Substitutions at the interface of a nanobody designed against ribonuclease VapC

Target, ribonuclease VapC: MIIVDTGPFVALFDKDDQHHELCKKTLREIKEPLITNSAVLTETMYLLSFSLKAQELFLDFLQMAGIISRNIDSEFIPRIRQLLHKYEDLPIDFTDASLVALAETENIRMIFTLDHRHFSIYAPKHIRRFSLIPNIET

Starting nanobody: QVQLQESGGGLVQAGGSLRLSCAASGNIFSNAIMGWYRQAPGKEREFVAGINNTGTNYADSVKGRFTISRDNAKNTVYLQMNSLKPEDTAVYYCAALDLLDQDLYWGQGTQVTVSS

The site comprised two largely helical stretches of VapC and their adjoining loops, with residues numbered sequentially along each chain. Target Phe61, Met64 and Ala65 formed a hydrophobic patch, covered by binder Ile33 (CDR1), Leu97 (CDR3) and the framework residues Tyr37 and Phe47, with the target's acidic Asp60 alongside. CDR2 met the target loop beginning at Ile30, while CDR3 extended towards target Phe13 and Lys24.

All structures and binding effects were predicted by computation, and none was measured. Each design was made from, and compared with, the best one so far, termed the working design.

1. G35L placed a leucine at CDR1 Gly35, which had only grazed target Met64. The modelled interface deteriorated sharply. No reliable binding arrangement was predicted, so new contacts could not be assigned, but there was probably too little room beside Met64 for the side chain.

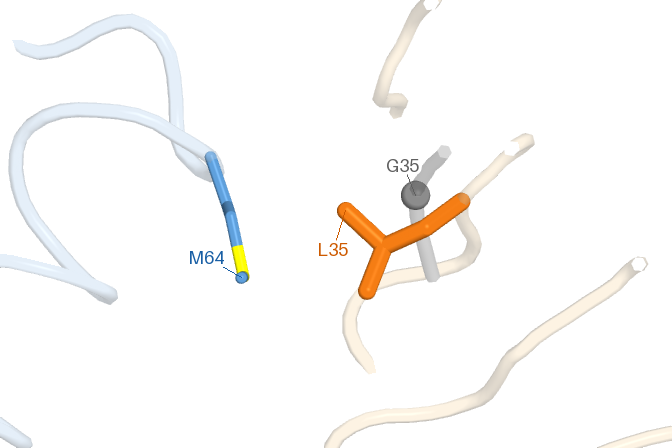
G35L beside target Met64, with the old side chain in gray, the new one in orange and target residues in blue. These views use one predicted model apiece and draw its polar contacts as dashes; the text counts only contacts that most of the models share.

2. In CDR1, I33L altered a residue lying against target Phe61, Met64 and Ala65. The modelled interface was essentially unchanged, and isoleucine stayed. Leucine met the same three residues, suggesting that this hydrophobic surface accepted either branching pattern.

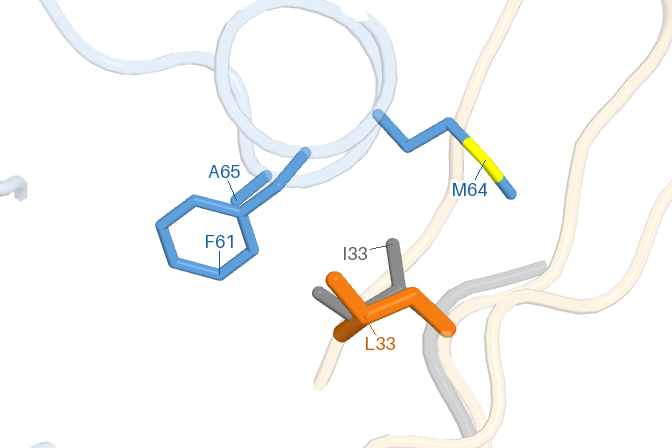
I33L with target Phe61, Met64 and Ala65.

3. G35F and L97F were made together, at binder Gly35 on the edge of target Met64 and at CDR3 Leu97, which rested on target Phe61 and Met64. A large deterioration of the modelled interface followed. The nanobody could not be placed with confidence; crowding was a plausible cause, although this design could not distinguish between the two rings.

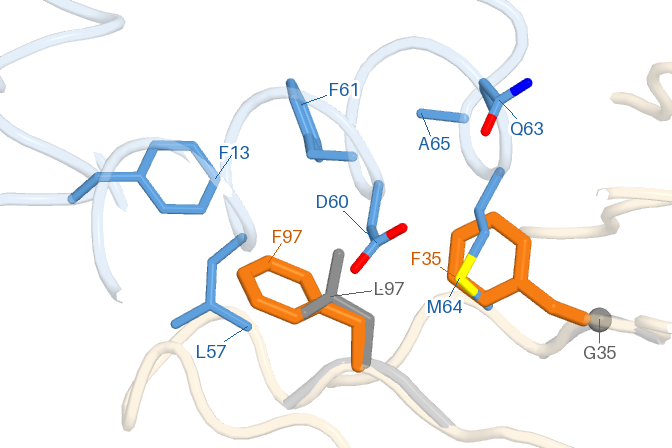
G35F and L97F laid onto the earlier design's pose, among target residues including Phe61 and Met64.

4. N31D changed CDR1 Asn31, which brushed target Arg28, and N52R changed CDR2 Asn52, which hydrogen-bonded to the backbone of target Ala65. The modelled interface improved, and both substitutions entered the working design. Asp31 formed a salt bridge with Arg28. Arg52 lay against target Leu27, Leu34 and Ala65 and hydrogen-bonded to the backbone of target Ile30 and Glu32. Arginine's long stem and several donors probably suited a loop offering carbonyls beside nonpolar side chains, but neither substitution was tested alone.

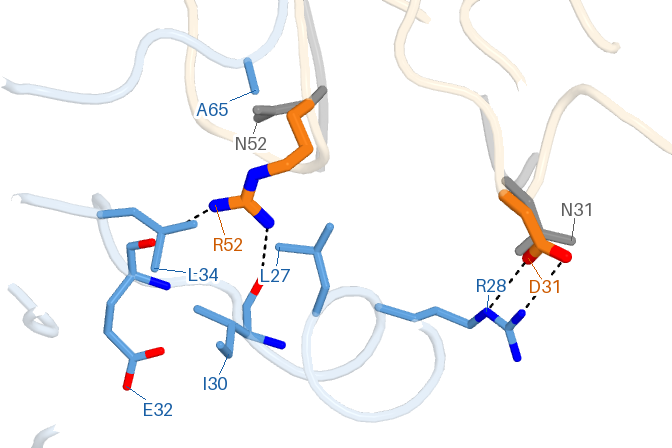
N31D and N52R with target Leu27, Arg28, Ile30, Glu32, Leu34 and Ala65.

5. G55V added a side chain at CDR2 Gly55, which had no consistent contact with VapC. This improved the modelled interface and was carried forward. Valine settled against target Pro33, presumably burying a little more nonpolar surface on the proline ring.

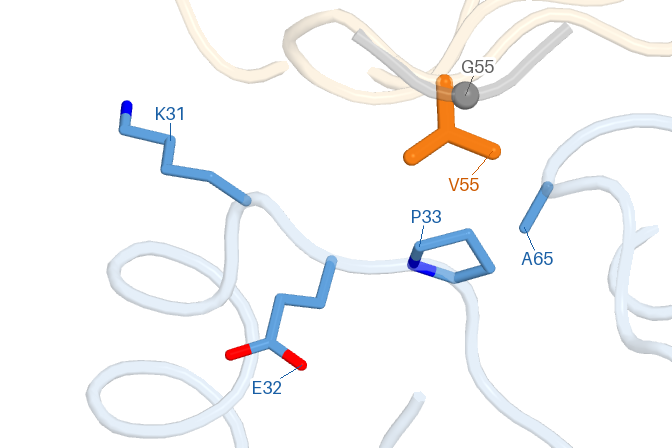
G55V with target Lys31, Glu32, Pro33 and Ala65.

6. I33P replaced the binder isoleucine on target Phe61, Met64 and Ala65, while G50L replaced a CDR2 glycine in marginal contact with Met64. The modelled interface deteriorated greatly. The new proline did not reach Phe61, and although Leu50 touched target Met64, Ala65 and Gly66, Met64 lost its contact with binder Phe47 and its backbone hydrogen bond with binder Ile51. Either the proline's rigidity or the leucine's bulk could have disturbed the fit.

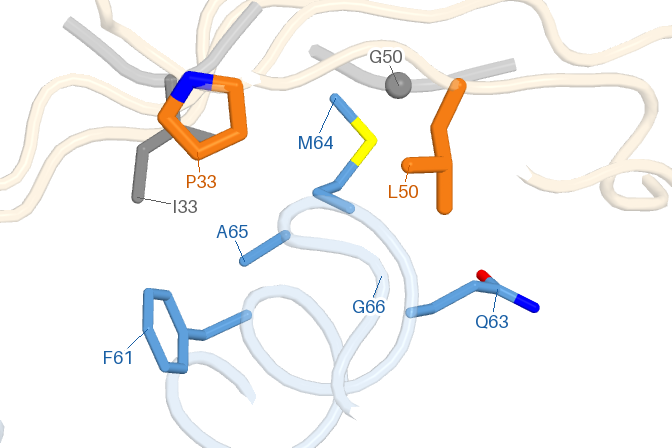
I33P and G50L with target Phe61, Gln63, Met64, Ala65 and Gly66.

7. D31Q removed the charge from binder Asp31, the salt-bridge partner of target Arg28. Little changed in the modelled interface, and the working design kept aspartate. Glutamine still leaned on Arg28, and binder Tyr37 regained an earlier hydrogen bond to target Asp60. The salt bridge therefore appeared dispensable.

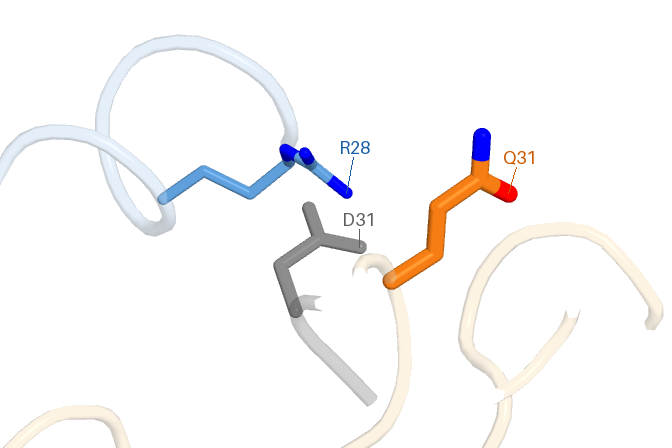
D31Q beside target Arg28.

8. Q102L exchanged a CDR3 glutamine that, in the working design, hydrogen-bonded to the backbone of target Leu12 and touched target Phe13 and Lys15. The modelled interface improved, so leucine was retained. It packed against target Leu12 and Lys24, and nearby contacts shifted: binder Ala95 replaced Leu97 on target Met64, and binder Leu99 moved from target Phe13 to Arg28. Nonpolar contact with a leucine and a lysine's hydrocarbon stem may have outweighed the lost hydrogen bond.

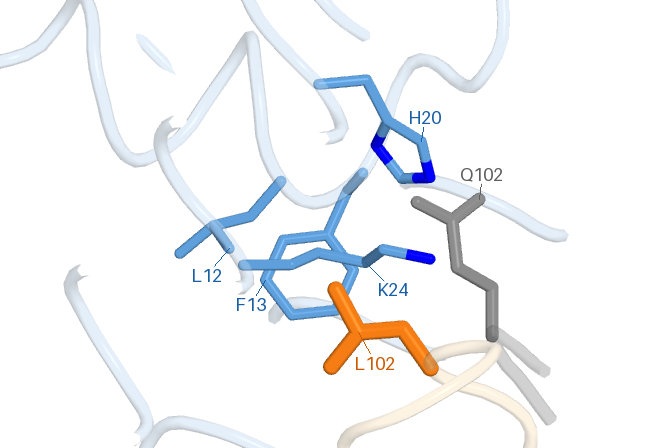
Q102L, with the old binder laid onto the new pose, near target Leu12, Phe13, His20 and Lys24.

9. F29E and G50V altered CDR1 Phe29, which had no persistent target contact, and binder Gly50, at the fringe of target Met64. The modelled interface deteriorated severely. Glu29 formed a salt bridge with target Arg28 and Val50 met Met64, but binder Ile33, Tyr37 and Phe47 lost their respective contacts with target Phe61, Asp60 and Met64. Both designs that enlarged position 50 had separated Phe47 from Met64, which suggested crowding without isolating it.

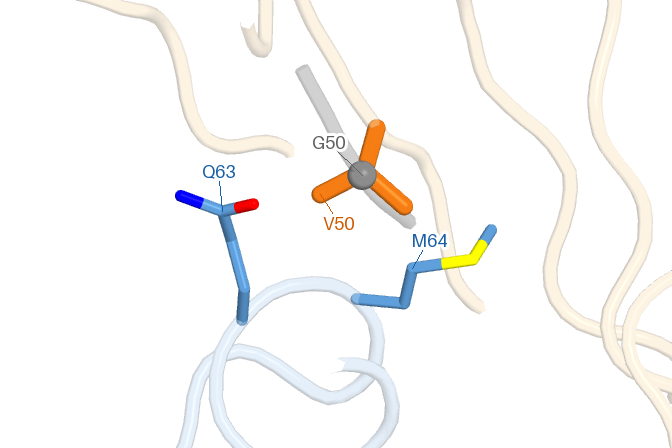
G50V with target Gln63 and Met64.

10. L97K and L104D introduced charges into CDR3, where Leu97 touched target Phe61 and Leu104 touched target Asp60 and Met64. With this pair the modelled interface deteriorated. Lys97 lay against Asp60 and Phe61 and hydrogen-bonded to the backbone of target Leu57. Asp104 sat close to the like-charged Asp60, which lost its bond to binder Tyr37. Repulsion and the cost of partly burying a lysine may both have contributed.

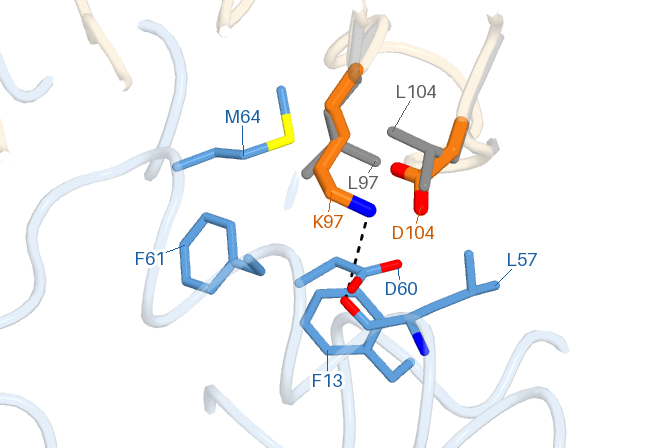
L97K and L104D with target Phe13, Leu57, Asp60, Phe61 and Met64.

11. G35F was made alone, at the binder glycine that skimmed target Met64. The modelled interface deteriorated markedly. The ring reached Met64, but binder Tyr37 lost its contacts with target Asp60 and Met64, bonding to target Gln63 instead, and the backbone bond from binder Ile51 to Met64 disappeared. As with leucine here, the added bulk seemed incompatible with a close approach.

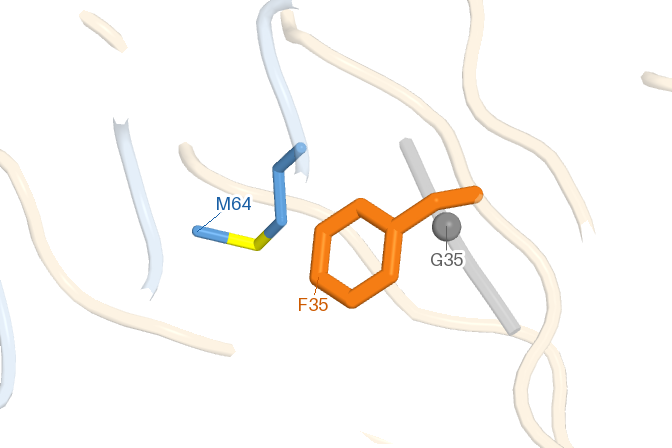
G35F beside target Met64.

12. L97M placed a longer, flexible side chain where binder Leu97 touched target Phe61. The modelled interface was comparable, and leucine remained. Methionine reached target Phe13, Leu57 and Asp60 as well as Phe61; the contacts did not explain why this wider reach brought no gain.

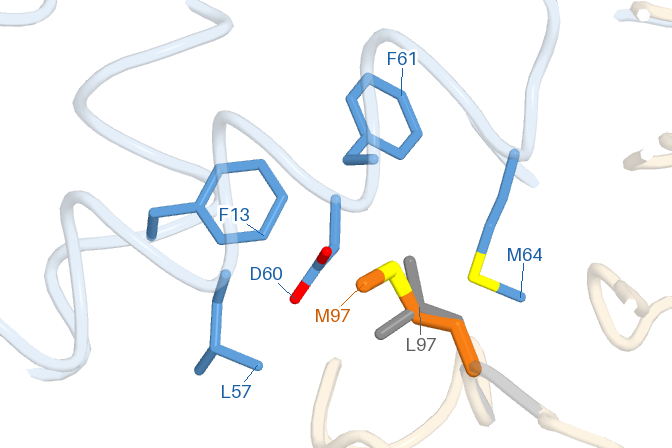
L97M with target Phe13, Leu57, Asp60, Phe61 and Met64.

13. L100R changed a CDR3 residue whose backbone hydrogen-bonded to target Lys24. The modelled interface held steady, and the substitution was not adopted. Arginine preserved the bond, consistent with a position that acted mainly through its backbone.

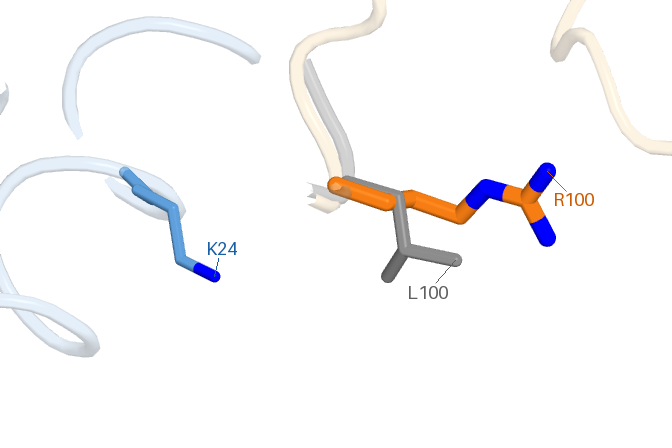
L100R beside target Lys24.

14. L104W enlarged the CDR3 leucine lying on target Asp60 and Met64. The modelled interface deteriorated. Tryptophan kept both contacts and added target Leu57, but Met64 lost its backbone bond with binder Ile51 and its contact with binder Ala95. The large ring probably shifted the nanobody's seating on the patch.

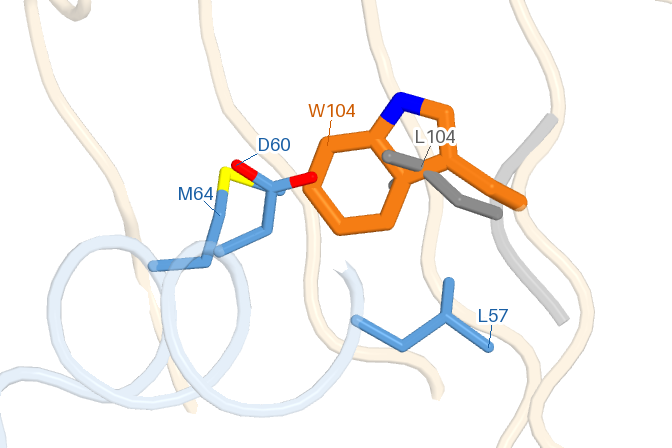
L104W with target Leu57, Asp60 and Met64.

15. N53R lengthened CDR2 Asn53, which rested on target Lys31. No appreciable change in the modelled interface resulted, and asparagine was kept. Arginine retained that contact and hydrogen-bonded to the backbone of target Arg28, a gain perhaps offset by placing positive charge among basic residues.

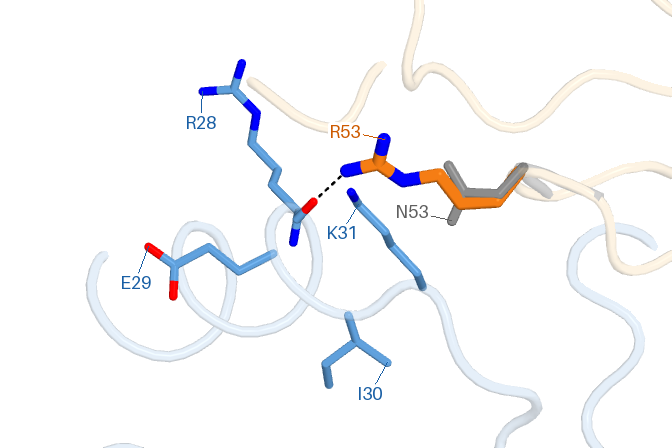
N53R with target Arg28, Glu29, Ile30 and Lys31.

16. M34V shortened CDR1 Met34, which made only glancing contact with target Met64. The modelled interface fared about the same, leaving the working design as it was. Valine was equally peripheral. Elsewhere, binder Leu100 and Leu104 gained contacts with target Arg28 and Leu57, respectively, while binder Ala95 left Met64, changes that may have cancelled out.

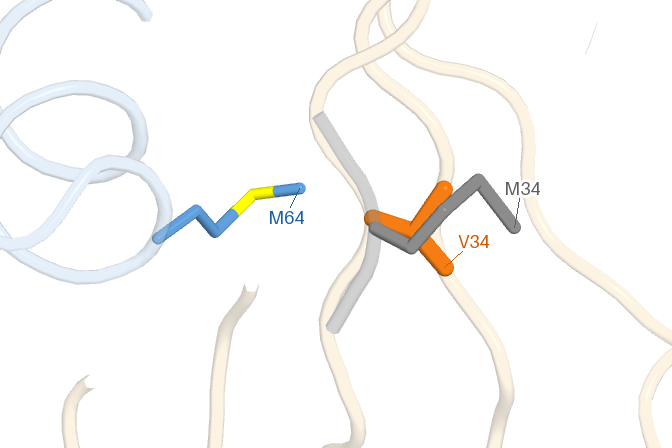
M34V beside target Met64.

The best design overall was design 8, which carried N31D, N52R, G55V and Q102L. Its modelled interface was greatly improved over the starting one and was predicted with confidence.

Final nanobody: QVQLQESGGGLVQAGGSLRLSCAASGNIFSDAIMGWYRQAPGKEREFVAGIRNTVTNYADSVKGRFTISRDNAKNTVYLQMNSLKPEDTAVYYCAALDLLDLDLYWGQGTQVTVSS

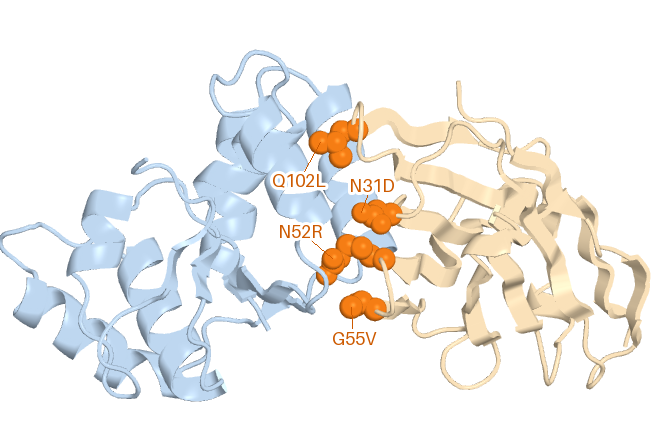
The final complex, with VapC in pale blue, the nanobody in pale orange and the side chains that differ from the start as orange spheres.

Taken together, the predictions favored a binder seated closely on target Phe61, Met64 and Ala65. Hydrophobic binder residues Ile33, Phe47, Ala95, Leu97 and Leu104 covered this patch, supported by hydrogen bonds from binder Tyr37 to target Asp60, from binder Asn57 to the backbone of target Gln63, and between the backbones of binder Ile51 and target Met64. Around that core they favored valine at binder position 55 against target Pro33 and leucine at 102 against target Leu12 and Lys24. Arginine at binder position 52, reaching the target loop's backbone, was favored together with aspartate at 31, where glutamine served about as well.

Similar aliphatic side chains were tolerated at binder positions 33 and 97, but extra contacts did not by themselves bring improvement. The predictions argued for keeping binder Gly35 and, on evidence from paired substitutions only, Gly50. They also argued against tryptophan at 104 and against the charged Lys97 and Asp104 pair beside target Asp60, favoring medium-sized nonpolar side chains at both positions.